# A nanobody interface with an XRE-family helix-turn-helix domain

The target was the helix-turn-helix domain of an XRE-family DNA-binding transcriptional regulator from Staphylococcaceae.

Target sequence: MESFSNSKLKSNLSIILYHFRIEYNLTRKAMASILSISLNALTSIENGKSTPTLETLYKYALNFDTTISKIIERAENYE

The binder was a nanobody (VHH), whose three variable loops are termed CDR1, CDR2 and CDR3.

Starting sequence: DVQLQASGGGSVQAGGSLRLSCVASQNLDSFVLLGWYRQVPGSQRERVALILQGRIKYAGSVEGRFTISRDNAKNSIYLQMNNLKPEDSAVYYCRAVNDGSYWGQGTQVTVSS

This is the structural model for those sequences.
């Protein structure tokens, strides 16, 4: 049984999180500073090279008007 | 080198009001994010109100009760807190972000029932 793959989740998350940054017209450097993560970590996440940790998703929720559950829901429903 | 000085905290009865101030050591237009966060002991710091690239956003729990504002001439941001509830008790921190992230030292807000 295959419902939702790690590869698809990672790809969809990268797109959703990229759109978060673009929505606010932020450079990657500024966004990394807002989230208190390294520029390399953000770049890897937005390029789909790494899966954000729960802690990283929490930092998006802490700094933006969203929740971890809403981010995951958007990633699961992304077309 | 950016410094932020927060003030205006205190004790107040539920339903009361307080106004927090935060003075930055440089022009506010140099920052992409200005805002207020708060923290209760044992919890992570949470967003209260932000000015992000000129757009104002509030946490749902404070919307309609709190107002963030800025005065560029005084390099200051403010948080007007009305209809305070015991749940609003926390240390409030101002924040400014450009290519780096900077925090004020915090100011205690205590709301009694």

The site comprised two stretches of the target, E23 to S36 and Y58 to D65, each containing helix and loop. Residues are numbered sequentially along each chain, without an antibody numbering scheme. All structures were modelled, and their effects on binding are estimates that no experiment has tested. Each variant carried one binder substitution and was compared with the template, the best design up to that point.

## CDR3 and the target around S33

S101Y enlarged a CDR3 serine that grazed target S33. In terms of predicted binding, the variant was impaired. The tyrosine lay against target S33 and S36, and binder R55 gained a salt bridge to target E23. These added contacts did not explain the decline, although a bulky ring may suit this small polar patch poorly.

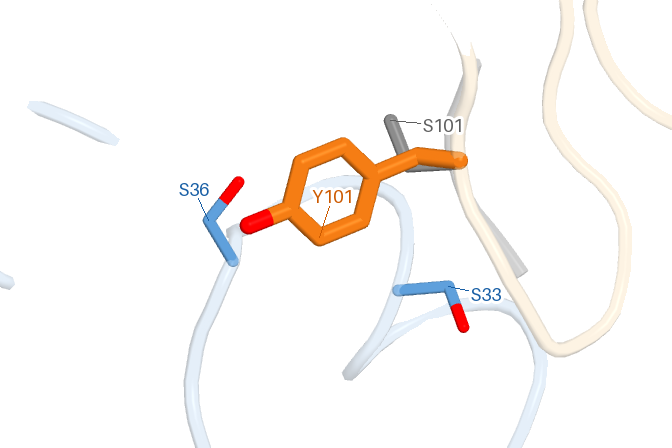
S101Y beside target S33 and S36, with the old side chain gray, the new one orange and target residues blue. The close-ups each come from a single predicted structure, whose polar contacts are dashed; the text counts only contacts that most of the models share.

R95P removed a CDR3 arginine that hydrogen-bonded to the backbone of target S33 and I34 and rested against I34. Here, predicted binding became far worse. The variant could not be placed reliably on the target. Arginine can donate hydrogen bonds to backbone carbonyls, whereas proline donates none and also constrains its own chain.

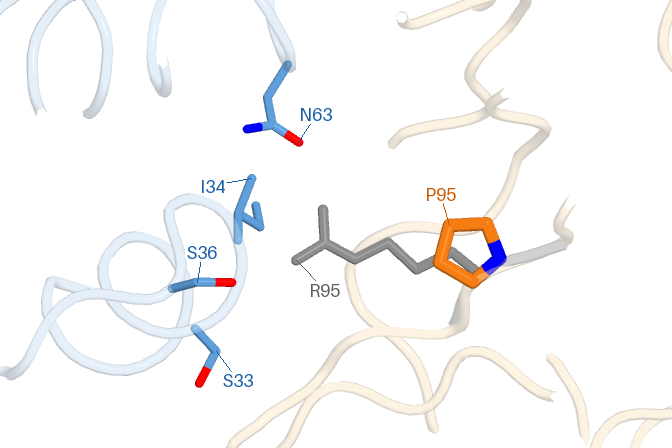
R95P laid onto the earlier design's pose, with target S33, I34, S36 and N63.

## CDR2 and its surroundings

Y58L replaced the binder's own Y58, a CDR2 residue without persistent target contact. With it applied, binding was predicted to be enhanced, and the variant became the template. The leucine also stayed clear of the target, but binder framework residue R47 gained a hydrogen bond to the backbone of target F64. The benefit was presumably indirect, perhaps arising from how neighbouring binder residues settled.

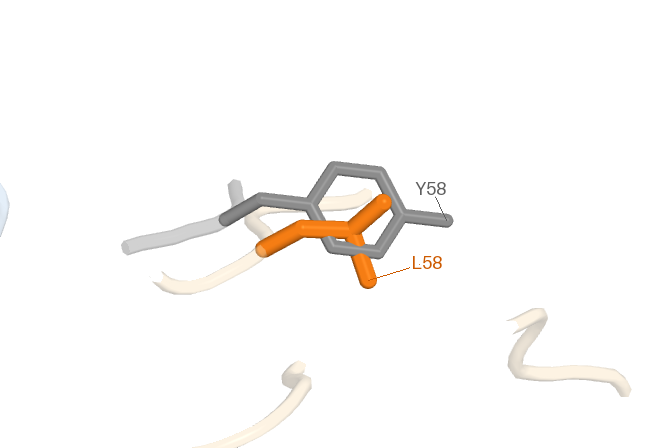
Y58L in the binder, with no target residue close enough to be drawn.

Q53N shortened a CDR2 glutamine that, in this template, hydrogen-bonded to the backbone of target Y24 and N25 and lay against L26. The mutant was expected to bind less avidly than the template. Asparagine kept the backbone bonds but lost L26, suggesting that length mattered as well as the amide. Binder R47 also traded its bond to target F64 for a salt bridge with D65, and binder Q44 bonded to target Y58.

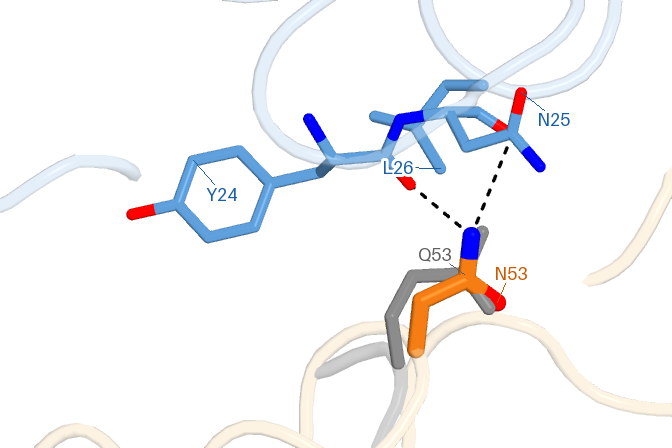
Q53N with target Y24, N25 and L26.

## The target's S33–I34 surface and its flanks

R95F put an aromatic ring in place of the CDR3 arginine, which now bonded to target N63 in addition to holding S33 and I34. Computed binding fell far below that of the template. No dependable bound arrangement emerged. As with proline, the loss of hydrogen-bond donors was the likely cause, and bulk did not compensate.

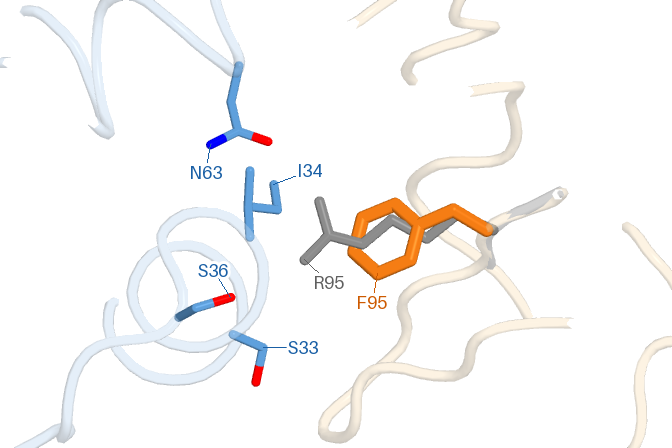
R95F superposed on the earlier pose, with target S33, I34, S36 and N63.

D99E lengthened a CDR3 aspartate that hydrogen-bonded to target T27, lay against K29 and bonded to S33 through its own backbone. Predicted binding was essentially unchanged, and the template was retained. Glutamate kept the K29 and S33 contacts but lost T27. That bond therefore seemed dispensable, at least while a negative charge remained near the lysine.

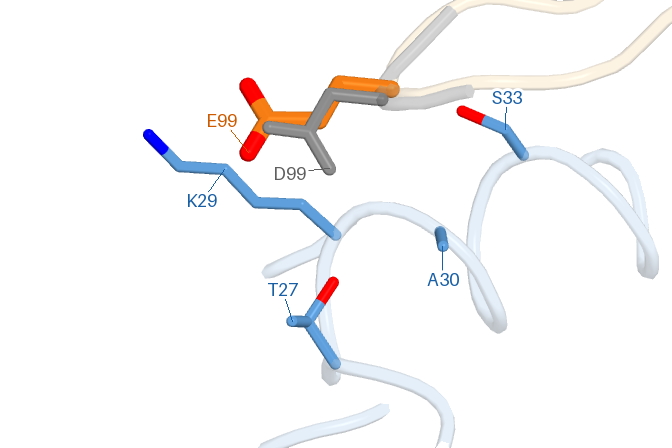
D99E with target T27, K29, A30 and S33.

L33I exchanged a CDR1 leucine, which rested on target I34, for its isomer. In this case, modelled binding became much worse. The position of the binder on the target was left uncertain. Since both residues are hydrophobic and equal in size, shape probably mattered: isoleucine branches next to the backbone and may have disturbed the loop or its fit against I34.

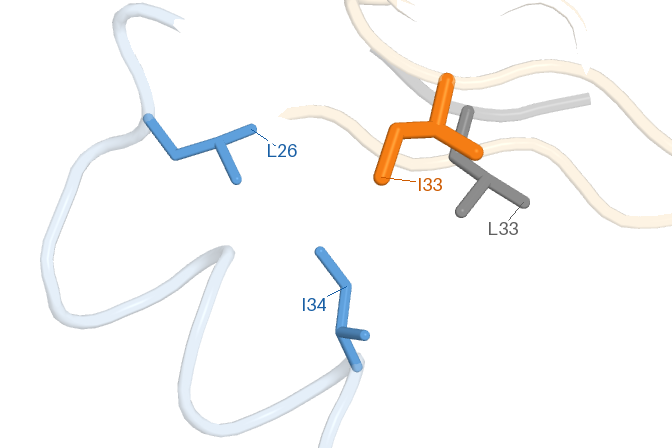
L33I with target L26 and I34.

S101G removed the side chain of the CDR3 serine, which in this template sat against target S33. With this substitution, predicted binding was reduced. Glycine only brushed S33, and binder R47 lost its bond to target F64. Together with the tyrosine result, this suggested a preference for a small side chain over either a large one or none.

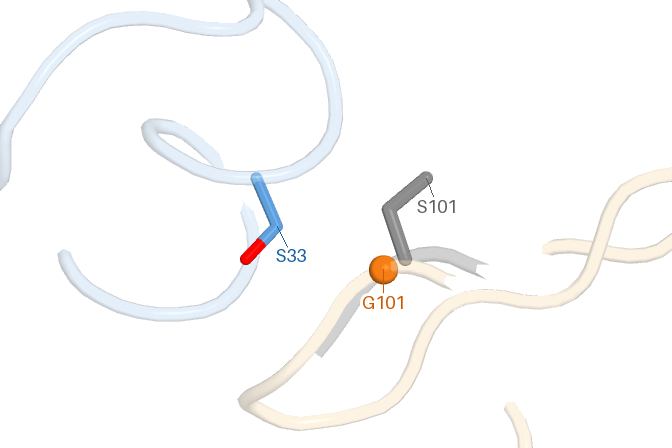
S101G with target S33.

## The target's Y24–L26 and N63–D65 segments

Q53R introduced a long, charged residue where the CDR2 glutamine met the backbone of target Y24 and N25 and the side chain of L26. The mutant was predicted to bind less tightly than the template. Arginine preserved the backbone bonds and lay along Y24 and N25 but, like asparagine, left L26. Binder R47 and R55 formed salt bridges to target D65 and E23, which apparently did not offset this change or the loss of the bonds from binder R47 and R95 to target F64 and N63.

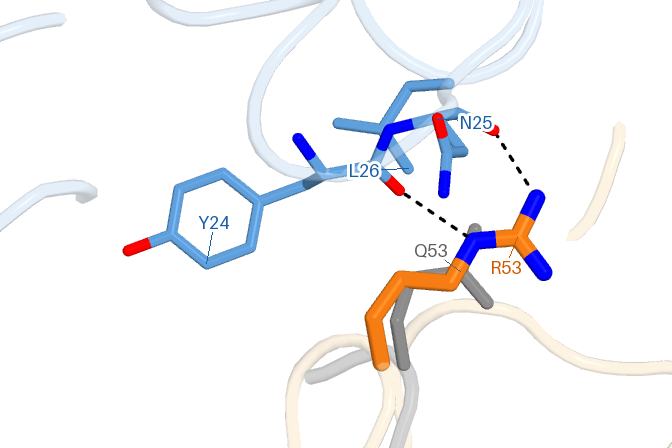
Q53R with target Y24, N25 and L26.

L50Y enlarged a CDR2 leucine that made only glancing contact with target N63. Predicted binding went down relative to the template. The tyrosine bonded to the backbone of N63, but binder Y37 lost its own bond to that residue, while binder R95 lost its packing against target I34 and R47 its bond to F64. The ring probably gained its contact by displacing established ones.

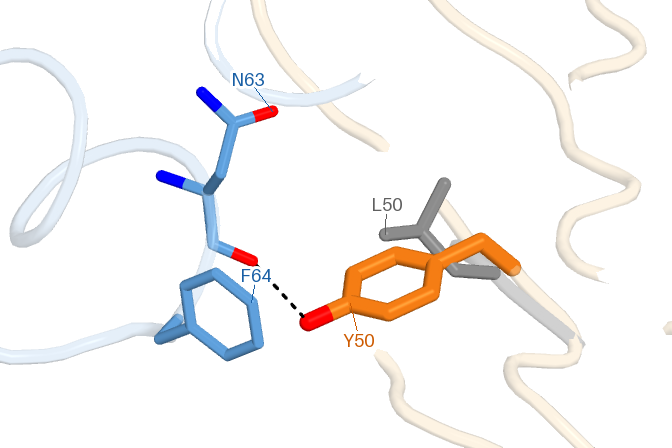
L50Y with target N63 and F64.

## Contacts along the target's Y24–I34 stretch

R95L placed an aliphatic residue where the CDR3 arginine linked target S33, I34 and N63. In predicted binding, the variant was severely impaired. No credible complex was obtained. Leucine could in principle pack against I34, so the result again pointed to the arginine's polar tip and reach.

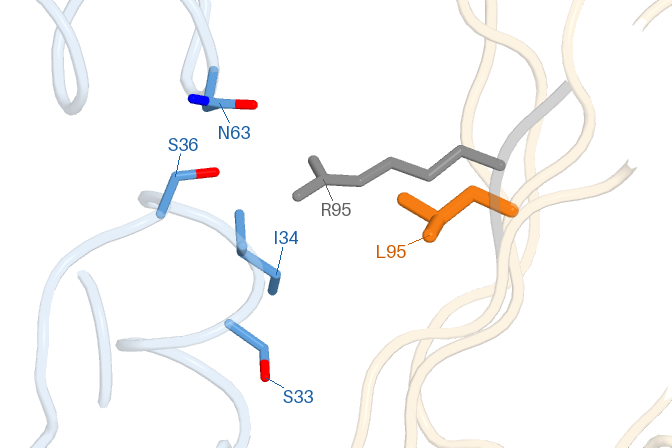
R95L overlaid on the earlier pose, with target S33, I34, S36 and N63.

Q53K substituted an amine for the CDR2 amide that bonded to the backbone of target Y24 and N25 beside L26. For this variant, computed binding worsened. Lysine kept L26 and the N25 bond but only lay against Y24, and binder R47 again moved from target F64 to D65. Retaining L26 was thus insufficient, and the neutral amide may have suited this backbone better than a positive charge.

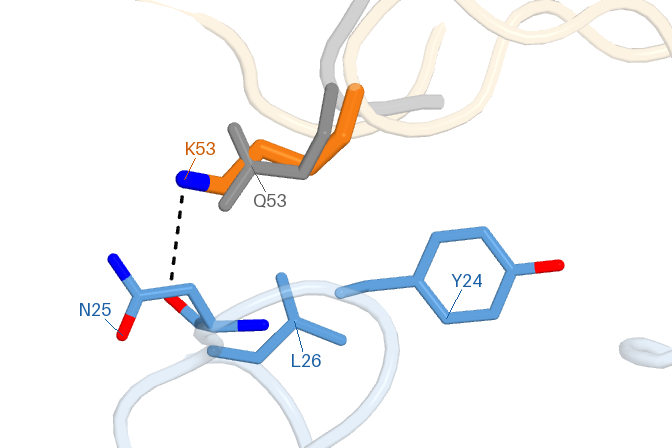
Q53K with target Y24, N25 and L26.

D99L removed the charge from the CDR3 aspartate that contacted target T27, K29 and S33. With it in place, binding was expected to be reduced. Leucine made the same contacts as glutamate had, which suggested that the negative charge near K29 accounted for the difference. Other changes may have contributed, since binder R47 and L52 lost their contacts with target F64, and binder Q53 its bond to Y24.

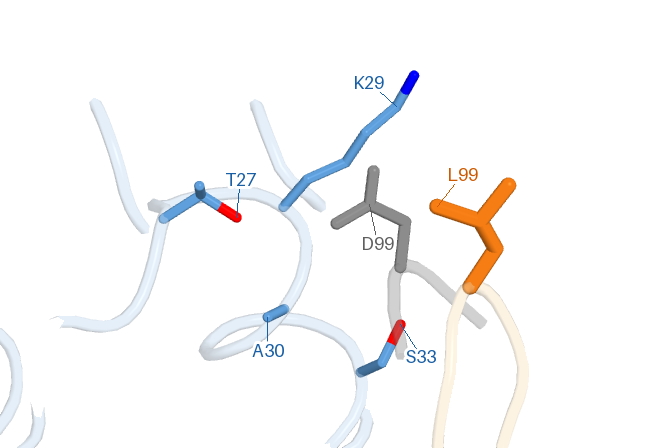
D99L with target T27, K29, A30 and S33.

N98V altered a CDR3 asparagine that skimmed target A30. The mutant was predicted to bind less avidly than the template. Valine remained just as marginal, while binder L52 and K57 gained contact with target L26 and Y24, respectively. The contacts offered no explanation, though an effect on loop conformation was possible.

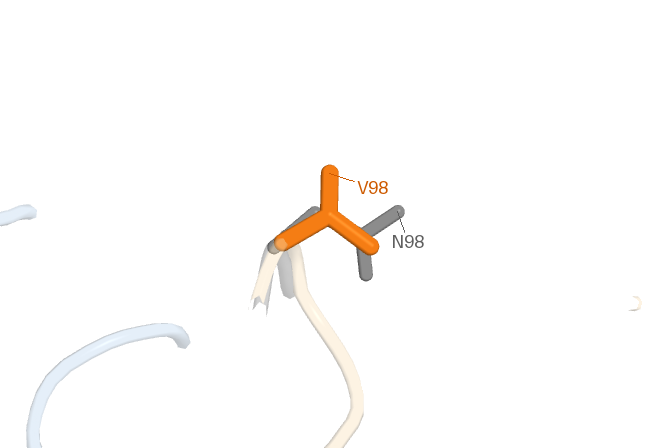
N98V, with no target residue near enough to be shown.

R95V put a short, branched residue in place of the CDR3 arginine spanning target S33, I34 and N63. Predicted binding dropped steeply against the template. Once more, the binder had no well-defined placement. Proline, phenylalanine, leucine and valine differ in shape but all lack a side-chain hydrogen-bond donor, the most plausible common cause.

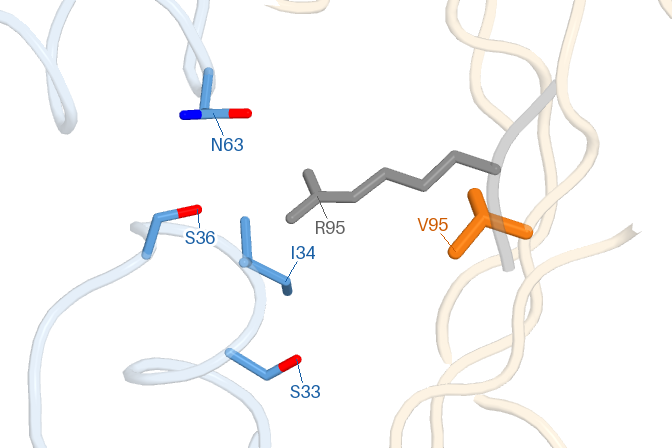
R95V laid onto the earlier pose, with target S33, I34, S36 and N63.

## CDR2, CDR1 and the target around Y24 and L26

Q53L made a hydrophobic residue of the CDR2 glutamine that bonded to the backbone of target Y24 and N25 and touched L26. As modelled, binding was impaired. Leucine lay against Y24 and L26 without hydrogen bonding, and the binder shifted on the target. Binder L52 left target Y24 and reached I34, while binder Y37 and R47 lost their bonds to target N63 and F64. The glutamine's backbone bonding had probably helped to fix the binder's orientation.

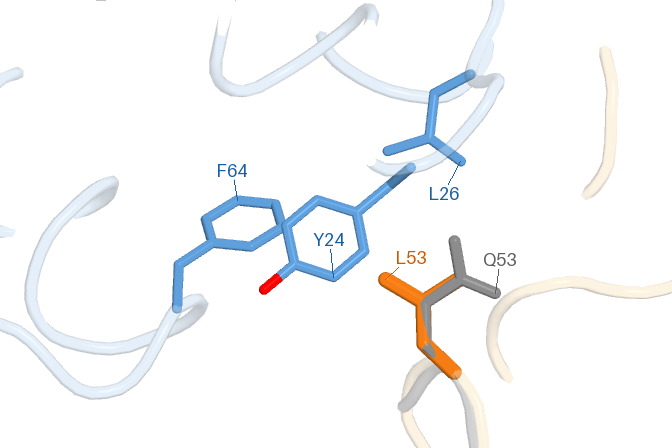
Q53L with target Y24, L26 and F64, the old binder laid onto the new pose.

K57I replaced a CDR2 lysine that only brushed target Y24 in this template. Here, predicted binding improved, and the variant became the template, carrying Y58L with it. Isoleucine made faint contact with target Y24 and D65, too little to explain the gain. Its β-branched side chain may have steadied the local strand, or suited the edge of the aromatic ring better than a flexible, charged one.

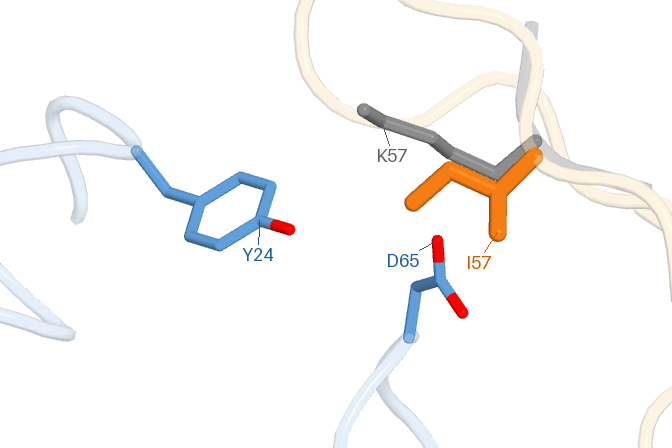
K57I with target Y24 and D65.

Q53L was then made on the new template, where the glutamine bonded to the backbone of target N25 and lay against L26. With it applied, predicted binding was greatly reduced. Leucine only rested against N25, and binder R47 gained a bond to the backbone of target L62. Losing the N25 bond and the L26 contact together plausibly explained the larger penalty.

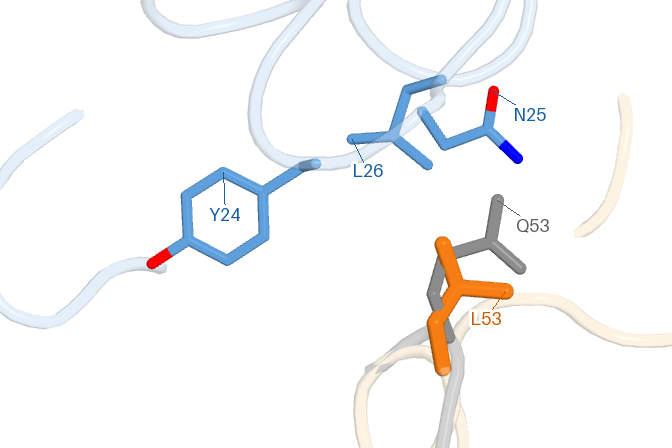
Q53L on the K57I-containing template, with target Y24, N25 and L26.

V32Y enlarged a CDR1 valine that sat against target L26. The mutant was expected to bind less well than the template. Tyrosine kept L26 and also reached target A30, so the contacts did not account for the decline. The ring may have been too large to fit comfortably.

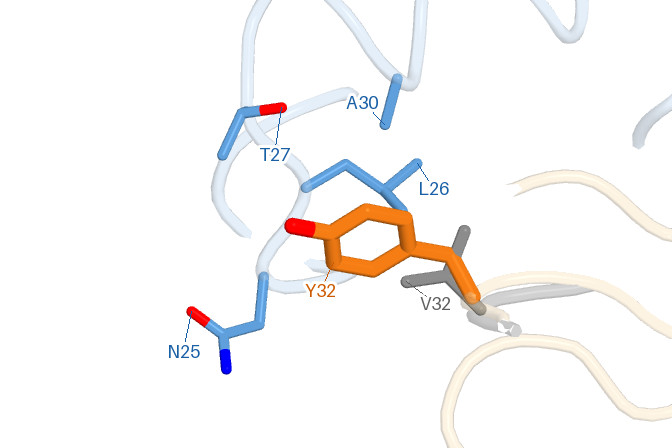
V32Y with target N25, L26, T27 and A30.

## The interface as a whole

The best design combined K57I and Y58L. It was predicted to bind far better than the starting nanobody, although its interface was modelled with only moderate confidence.

Final sequence: DVQLQASGGGSVQAGGSLRLSCVASQNLDSFVLLGWYRQVPGSQRERVALILQGRIILAGSVEGRFTISRDNAKNSIYLQMNNLKPEDSAVYYCRAVNDGSYWGQGTQVTVSS

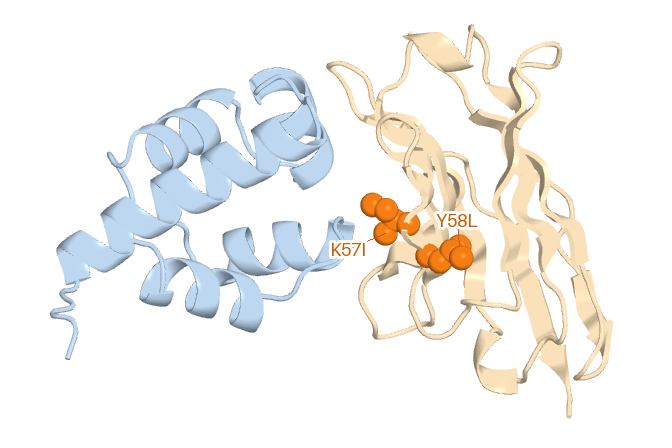
The final complex, with the target pale blue, the binder pale orange and the side chains that differ from the start as orange spheres.

The predictions favored, above all, arginine at binder position 95, bonding to target N63 and the backbone of S33 and I34, and leucine at position 33 against I34. At position 53 they favored glutamine, which combined a bond to the N25 backbone with packing against L26. Valine was preferred to tyrosine at 32, and leucine to tyrosine at 50. In CDR3, they favored asparagine at 98, either acidic residue at 99 near target K29, and serine at 101. Binder Y37, Q44, R47, L52, R55 and V97 also contributed contacts, but were never substituted.

The predicted gains came from aliphatic residues at binder positions 57 and 58, at or beyond the edge of the interface. The models argued against nonpolar residues at 95, 53 or 99, positive charge at 53, isoleucine at 33, and tyrosine at 32, 50 or 101. New salt bridges to target E23 or D65 repeatedly appeared in variants predicted to bind more weakly, so added contacts alone were a poor guide to what this target favored.